# Side-chain swaps in an antibody Fv against an Acidobacteriota nucleotidyltransferase domain

The target is a nucleotidyltransferase domain-containing protein from an Acidobacteriota bacterium.

Target sequence: MPSPAPNGSSPSLAVKSNNQAAVERAVRGWARQVGDRHPEVRRIVWFGSRVHGIPAPGSDVDLCLVLAHSDKPFRERIGDYLPFGFPVGLDLFPYTLGELDRLRLEHPSWHRALTSGVDLMPLADDARG

Starting Fv, numbered sequentially along each chain: VH: EVQLVESGGGLVQPGGSLRLSCAASGFSVSTERIHWVRQAPGKGLEWVAVVNAGAGKSNYADSVKGRFTISADTSKNTAYLQMNSLRAEDTAVYYCSREDPLLNGAFEYWGQGTLVTVSS VL: DIQMTQSPSSLSASVGDRVTITCRASQDIDNDLAWYQQKPGKAPKLLIYSANILLSGVPSRFSGSRSGTDFTLTISSLQPEDFATYYCQQNDNRRGRTTFGQGTKVEIK

Backbone model:
């Protein structure tokens, strides 16, 4: 009875940057959940080295969340959007729209980096309503 | 820095076809939503279509659905609007614009427009 | 589909006047509304997004507000360069199916 090779090699997602497909699935799954749960999130942009460069092993996923509003200081928002278990580190940047406008003026290179990323909220199919 | 340049407008007979181009610089069409918006002479702005090339998704206004196709070629950093079965009411200046996710989907950057005239 | 009903279609005003333009959405669109200015022969220029956030570099005499599905653009003291046509736009982040109001032409009296 031939058995396929067991999946005995456990992927170590913490140190294997070349498993980009698994990271992408995790990122897109997380983005879908956040979009479903959090109507204040207008957009999610994936940026940084995993999108534009050659990622170093174990590189973080860099994510900008565009918020319509927030009653919390920036650092206190992050916990609202963190996933359960993720294959690599996450850097979340949950900015309000007003804060993003200020970044445009005060930190234009940073703002440009945020806008050059991949939009993780693809266009929904037409729903007749 | 960010720039959009439309081309391909001209005079065409009803029932004809025309392809418009939107050449982008200062950003990648693979990562942004590109829209076409038209304006008939003396009239207001009318949204036509959107493409998200990275996701392979597009949507169209009902007035053009089935006749127009929006697409993008990421190697040329250019979006296109293929217009078939053209009608007199398609006569307009056609603009392309980039939807900005950090401006809640507003359109900060527009091209200069290209005129399409559909006339016998 | 979301329809944007803009009023008035035109108005005449003098330099220094307070000008108010209204858009009504056919359904709740939250704050997902932008305002544009357009001069003849030019592409539209973004003024305000998210109903009330003024784009950097736009003069502070422009402001936006929302009450339910009614949105207002106000020019507190009209200047010569403000004679133009103004459009509202609802921004559909999910489907990208945006729609514009019919426009309001602001003319010199």
């Amino acid at each position: 009875m031939p058995s396929p090779a067991p999946n005995g090699s456990s992927p170590s997602l913490a140190v294997k940057s070349n498993n980009q497909a698994a990271v992408e699935r995790a990122v897109r799954g997380w983005a879908r959940q956040v979009g479903d749960r959090h109507p204040e999130v207008r957009r999610i942009v994936w940026f940084g080295s995993r999108v534009h460069g050659i990622p170093a092993p174990g590189s973080d996923v860099d994510l900008c969340l565009v918020l319509a509003h927030s009653d919390k200081p920036f650092r206190e928002r992050i916990g609202d959007y963190l996933p359960f278990g993720f294959p690599v580190g996450l850097d979340l940047f949950p900015y309000t729209l007003g804060e993003l406008d200020r970044l445009r003026l005060e930190h234009p290179s940073w703002h440009r980096a945020l806008t050059s990323g991949v939009d993780l909220m693809p266009l929904a199919d037409d729903a007749r309503g | 820095e960010v720039q959009l340049v439309e081309s391909g407008g001209g005079l065409v007979q009803p029932g004809g076809s025309l392809r418009l181009s939107c050449a982008a610089s200062g950003f990648s069409v693979s990562t942004e939503r590109i829209h076409w918006v038209r304006q008939a002479p003396g009239k207001g702005l009318e949204w036509v279509a959107v493409v998200n090339a990275g996701a392979g998704k597009s949507n169209y206004a009902d007035s053009v659905k089935g006749r127009f196709t929006i697409s993008a070629d990421t190697s040329k950093n250019t979006a296109y609007l293929q217009m078939n079965s053209l009608r007199a009411e398609d006569t307009a200046v056609y603009y392309c614009s980039r939807e900005d996710p950090l401006l809640n989907g507003a359109f900060e950057y527009w091209g200069q427009g290209t005129l399409v005239t559909v006339s016998s | 589909d979301i329809q944007m009903t803009q009023s008035p279609s035109s108005l005449s005003a003098s330099v220094g006047d307070r000008v108010t333009i209204t858009c009504r959405a056919s359904q709740d669109i939250d704050n997902d509304l932008a305002w544009y200015q357009q001069k003849p022969g030019k592409a539209p220029k973004l003024l305000i997004y998210s109903a009330n956030i003024l784009l950097s570099g736009v003069p502070s005499r422009f402001s936006g507000s929302r009450s339910g599905t009614d949105f207002t653009l106000t020019i507190s003291s009209l200047q010569p360069e403000d004679f133009a046509t103004y459009y509202c736009q609802q921004n559909d982040n999910r489907r990208g199916r945006t729609t514009f109001g019919q426009g309001t032409k602001v003319e010199i009296k």

All structures here are computed, so every effect on binding is a prediction rather than a measurement.

## CDR-H3 and CDR-L1

Heavy L102Y, in CDR-H3, brings a large predicted loss relative to the starting design. The leucine rests against target L100, H111 and T115, whereas the tyrosine mutant cannot be placed reliably on the target. A rigid ring with a polar tip is probably too bulky for this site. The starting design remains the template, the best design so far and the basis of each new mutant.

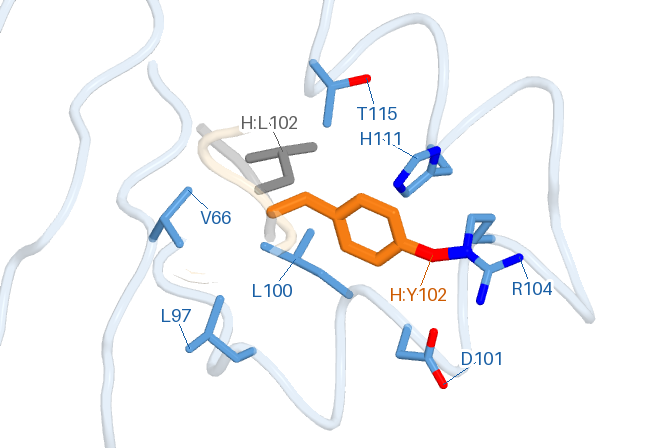
Heavy L102Y is shown with the old side chain in gray, the new one in orange and target residues, including L100, H111 and T115, in blue. Each close-up shows one of several predicted models, with close polar atoms joined by dashes; the text goes by what most predictions agree on, which may be fewer bonds.

The CDR-L1 mutant light D30Q is predicted to bind worse than the template. The aspartate forms a salt bridge with target R42, as does nearby light D32. The mutant's position on the target is uncertain, but a neutral amide cannot supply the same charge pairing, which is a likely cause. The aspartate stays.

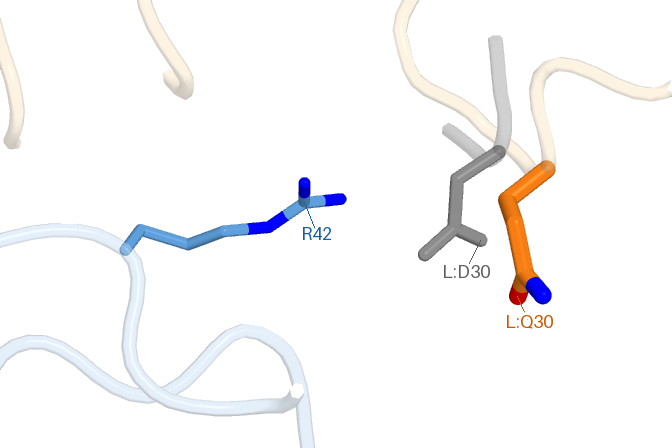
Light D30Q is shown with target R42.

Heavy N104S, in CDR-H3, gives a large predicted loss and is dropped. The asparagine lies against target L97, and the shorter serine may fail to reach that surface. With no dependable model of the mutant complex, this contact alone does not explain the size of the effect.

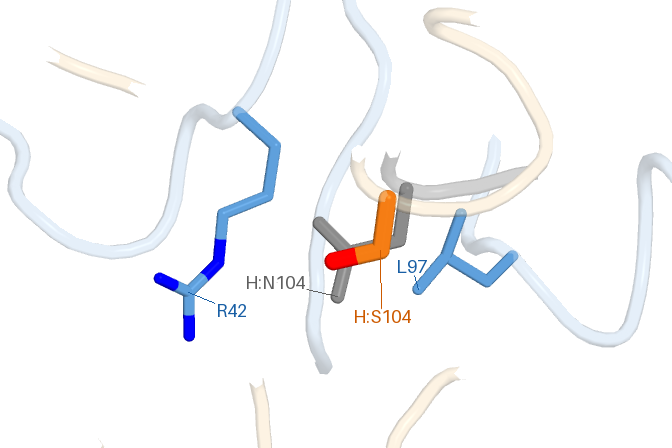
Heavy N104S appears beside target R42 and L97.

## CDR-H2 and CDR-H1

With heavy S58V, in CDR-H2, the Fv is predicted to bind worse, so the template keeps its serine. Both residues only graze target L123, and the contacts offer no explanation. A branched, nonpolar side chain may be less suited to the local shape of the antibody.

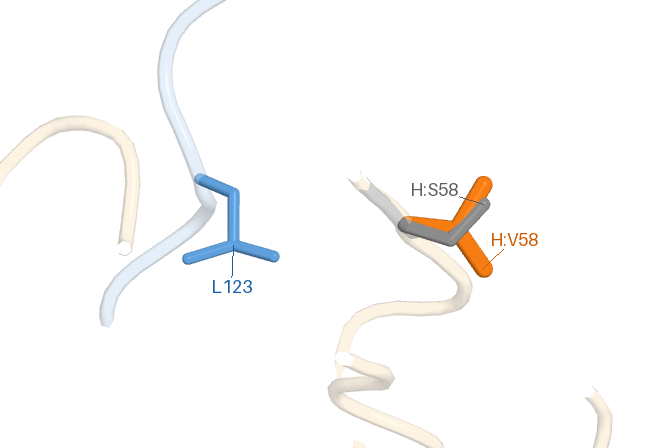
Heavy S58V is shown near target L123, with the old binder laid onto the new pose.

Heavy N52V, in the same loop, produces a predicted loss and is set aside. The asparagine sits against target L123, while the valine mutant has no well-defined placement. Although valine might seem a natural partner for leucine, it is short, branches close to the backbone and has no polar group, any of which could matter here.

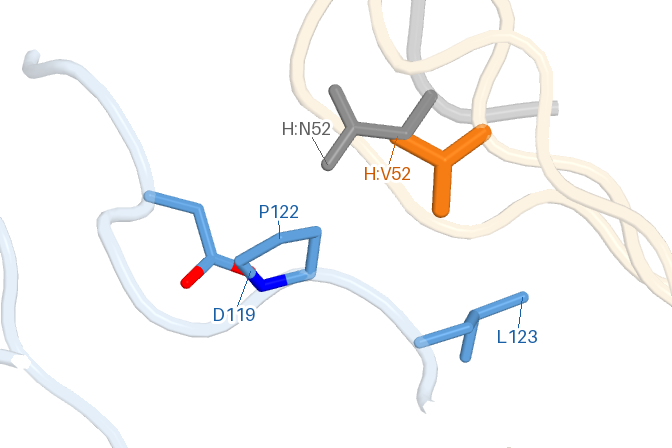
Heavy N52V is drawn with target D119, P122 and L123.

Heavy E32Q, in CDR-H1, yields a predicted gain. The glutamate only brushes target T115, whereas the glutamine hydrogen-bonds to the backbone of target T115 and G117. An amide can donate hydrogen bonds to backbone carbonyls, which a charged carboxylate cannot, and this probably underlies the gain. Heavy T31 also gains a main-chain hydrogen bond with the backbone of target D119, and light N93 now packs against target R43. This mutant becomes the template.

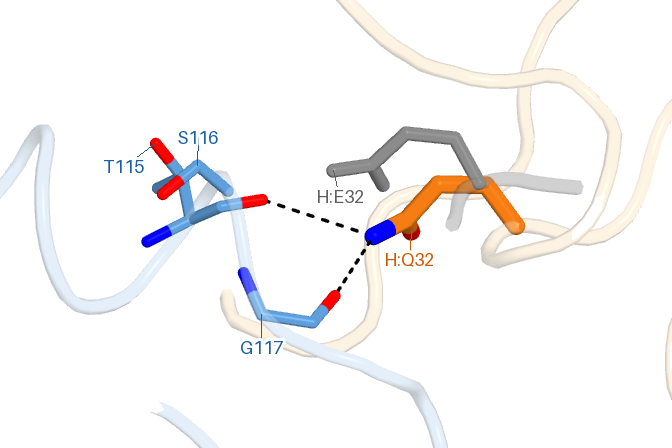
Heavy E32Q is shown alongside target T115, S116 and G117.

## CDR-H3, CDR-L3 and the light framework

Heavy G105P, in CDR-H3, leaves predicted binding about level with the new template. The glycine has a marginal contact with target R43, and the proline has no consistent partner. Heavy R33 gains packing against target R43, and light N93 engages target R42. However, heavy R33 loses its hydrogen bond to the backbone of target M121, and heavy P101 loses its packing against target R43 and V45. These changes may offset one another, and the swap is not kept.

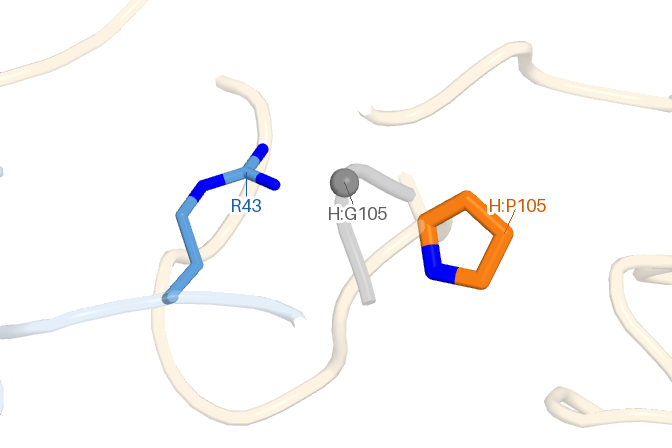
Heavy G105P is shown with target R43.

Light R95F, in CDR-L3, is predicted to bind about as well as the template and is not carried forward. The arginine leans on target A124, and the phenylalanine extends that contact to D125 and D126, while light S56 loses its packing against target L105. Covering acidic residues with a nonpolar ring appears to add little.

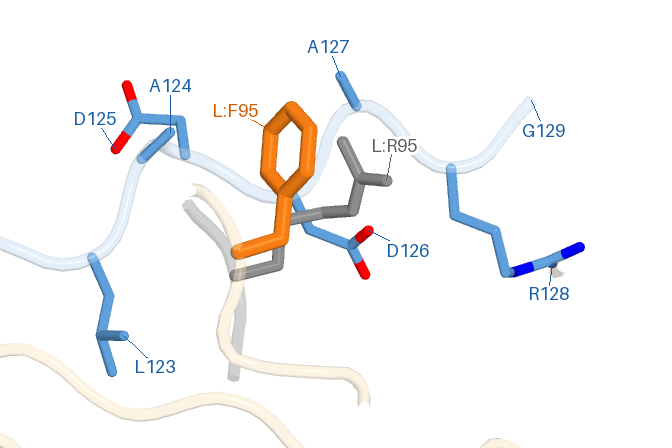
Light R95F appears beside the target segment from L123 to G129.

For light Y49R, a framework swap, predicted binding is essentially unchanged. The tyrosine skims target L97 and D101. The arginine forms a salt bridge with target D101 but also approaches the like charge of target R104, which may cancel the benefit. Elsewhere, new contacts include a hydrogen bond from heavy N104 to target R42, while heavy K57 and K65 lose their salt bridges to target D125 and D126. The template retains tyrosine.

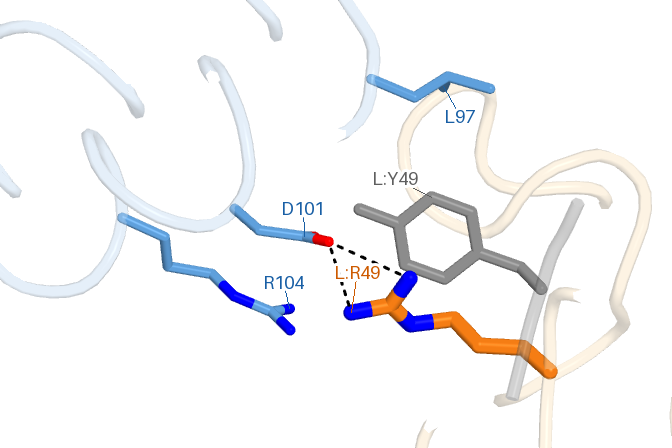
Light Y49R is drawn with target L97, D101 and R104.

Light R95P, in CDR-L3, brings neither a predicted gain nor a loss, and the arginine stays. Packing against target A124 gives way to glancing contacts with L123 and A124. Heavy N59 loses its hydrogen bond to the backbone of target A124, and light R97 its salt bridge with target D126. Together with the phenylalanine mutant, this suggests that little depends on the side chain at light position 95.

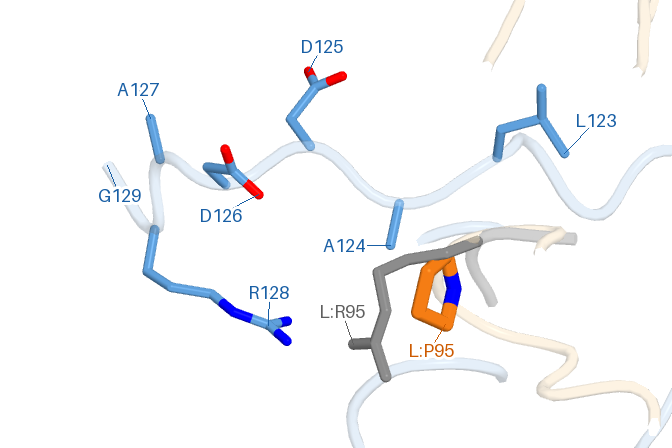
Light R95P is shown along target residues L123 to G129.

The CDR-H3 mutant heavy L102I is predicted to bind much like the template and does not replace it. In the current template the leucine contacts target L100, H111, L114 and T115, and isoleucine preserves all of these except L114. Set against the tyrosine result, this points to a site that accepts aliphatic side chains of about leucine's size, with some freedom in their branching.

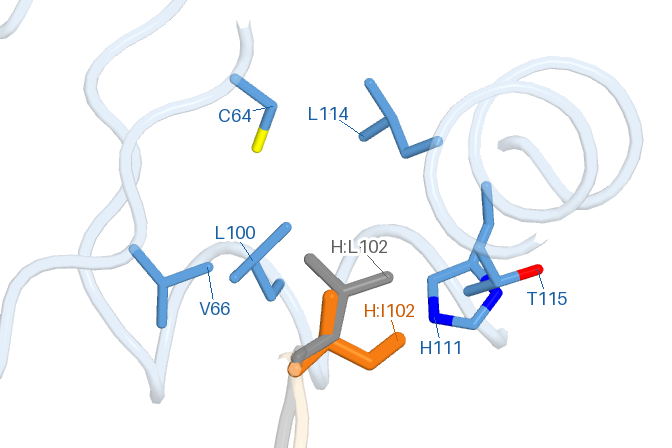
Heavy L102I appears among target residues including L100, H111, L114 and T115.

A large predicted loss follows from heavy E99Y, also in CDR-H3. The glutamate forms a salt bridge with target R43, and the tyrosine mutant yields no trustworthy bound arrangement. The acid may be especially valuable because heavy R33 places another positive charge near that target arginine, although the bulk of the ring could also contribute. The glutamate is retained.

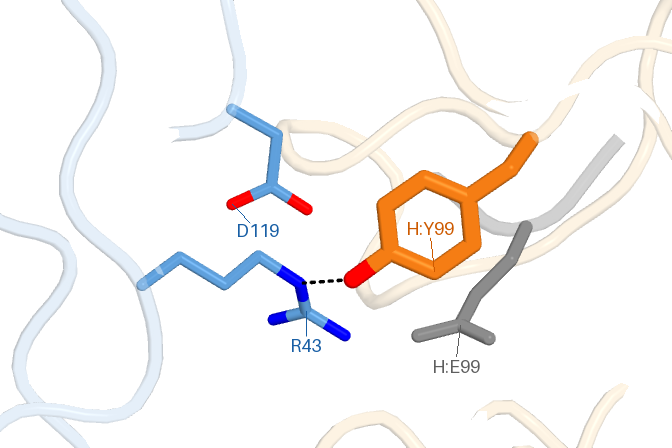
Heavy E99Y is shown with target R43 and D119.

Light N93L, in CDR-L3, is predicted to bind worse and is discarded. The asparagine both hydrogen-bonds to target R43 and packs against it, whereas the leucine lies against target R42 instead. A nonpolar contact with the neighboring arginine seems a poor substitute for that polar interaction.

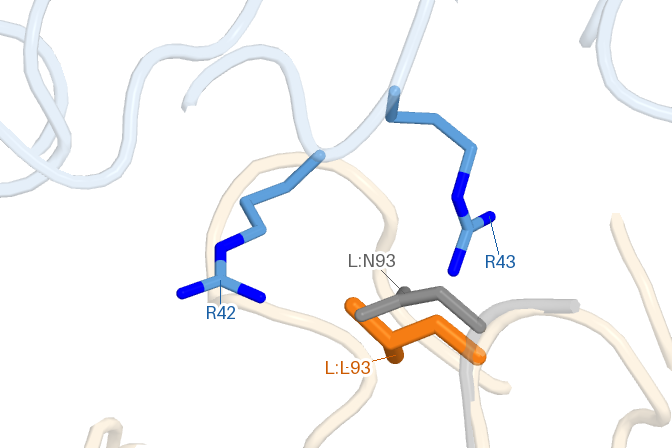
Light N93L is drawn beside target R42 and R43.

## CDR-H2 and CDR-H3

Heavy A55Q, in CDR-H2, gives a large predicted gain. The alanine makes no lasting contact with the target, but the glutamine lies along target P122 and L123 and hydrogen-bonds to the L123 backbone. Its length and amide tip plausibly let it use a surface beyond alanine's reach. New packing also appears between heavy E99 and target R43, heavy P101 and target D119, and light N93 and target R42. The template now carries heavy E32Q and A55Q.

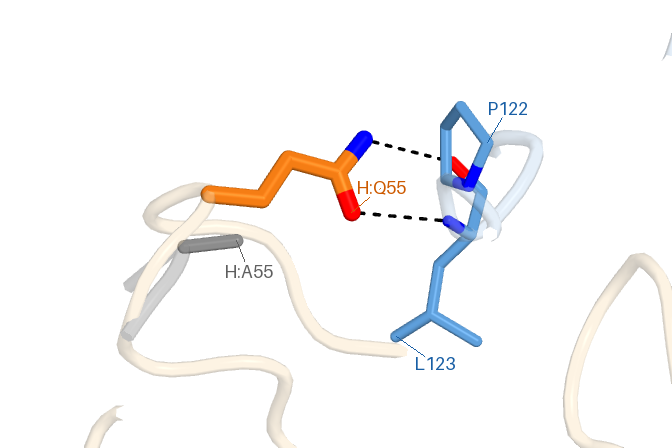
Heavy A55Q is shown with target P122 and L123.

Heavy G105D, in CDR-H3, is predicted to bind far worse than this template and is left out. Where the glycine scarcely meets target R43, the aspartate forms a salt bridge with it. However, heavy E99 no longer packs against that arginine, and heavy Q55 gives up its contacts with target L123 while gaining a hydrogen bond to the backbone of target L120. Light R94 also finds new partners in target V41 and M121. Since proline is tolerated here in the earlier template, the likelier problem is that an added acid competes for target R43 and shifts the interface.

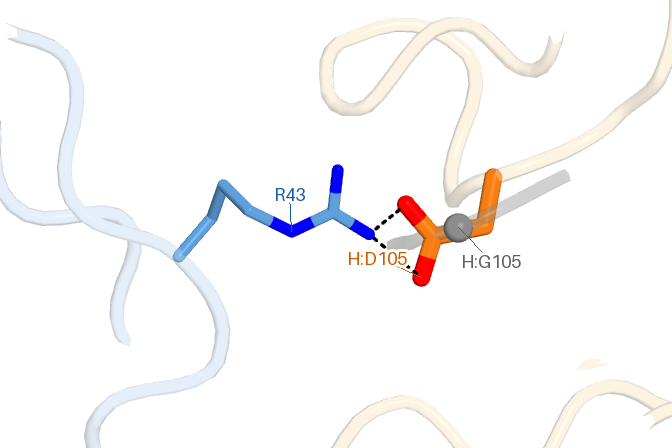
Heavy G105D appears beside target R43.

With heavy N52Y, in CDR-H2, the Fv is predicted to bind better. The tyrosine keeps the asparagine's contact with target L123, packs against target D119 and hydrogen-bonds to the D119 backbone. Reach and a polar tip, both absent from valine, may explain the difference between the swaps at this position. Heavy R33 moves its hydrogen bond from the backbone of target M121 to that of P122, heavy Q55 takes up the M121 backbone, and light L55 meets target R104. Packing is lost between heavy Q55 and target L123 and between heavy E99 and target R43. The swap joins the template.

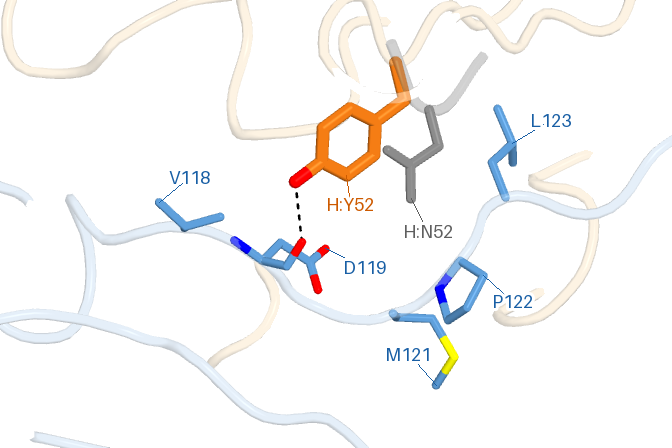
Heavy N52Y is drawn with target V118, D119, M121, P122 and L123.

## The whole interface

The best design overall combines heavy E32Q, N52Y and A55Q with an unchanged light chain. It is predicted to bind far better than the starting Fv, and its interface is modeled with confidence.

Final Fv: VH: EVQLVESGGGLVQPGGSLRLSCAASGFSVSTQRIHWVRQAPGKGLEWVAVVYAGQGKSNYADSVKGRFTISADTSKNTAYLQMNSLRAEDTAVYYCSREDPLLNGAFEYWGQGTLVTVSS VL: DIQMTQSPSSLSASVGDRVTITCRASQDIDNDLAWYQQKPGKAPKLLIYSANILLSGVPSRFSGSRSGTDFTLTISSLQPEDFATYYCQQNDNRRGRTTFGQGTKVEIK

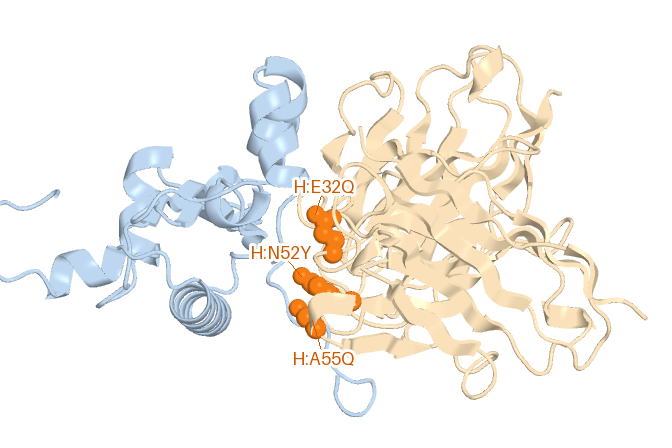
The final complex is shown with the target in pale blue, the binder in pale orange and the side chains that differ from the start as orange spheres.

The predictions favor neutral, polar side chains that can reach the target backbone from T115 to L123. Heavy Q32 bonds to it at T115 and G117, heavy Y52 at D119, and heavy Q55 at M121 and L123. At target R42 and R43, they favor keeping the existing partners: acids at light 30 and heavy 99, and amides at light 93 and heavy 104, the last also resting against target L97. The patch around target L100, H111 and T115 is best served by leucine or isoleucine at heavy 102, among the residues tried.

The predictions argue against tyrosine at heavy 99 or 102, valine at heavy 52 or 58, serine at heavy 104, and removing the charge at light 30 or the amide at light 93. Light 95 tolerates change without a predicted benefit. A new salt bridge is not enough in itself: one at light 49 leaves predicted binding level, and one at heavy 105 comes with a large predicted loss. The favored binder adds hydrogen bonds to the target backbone while preserving the charge pairing around target R42 and R43.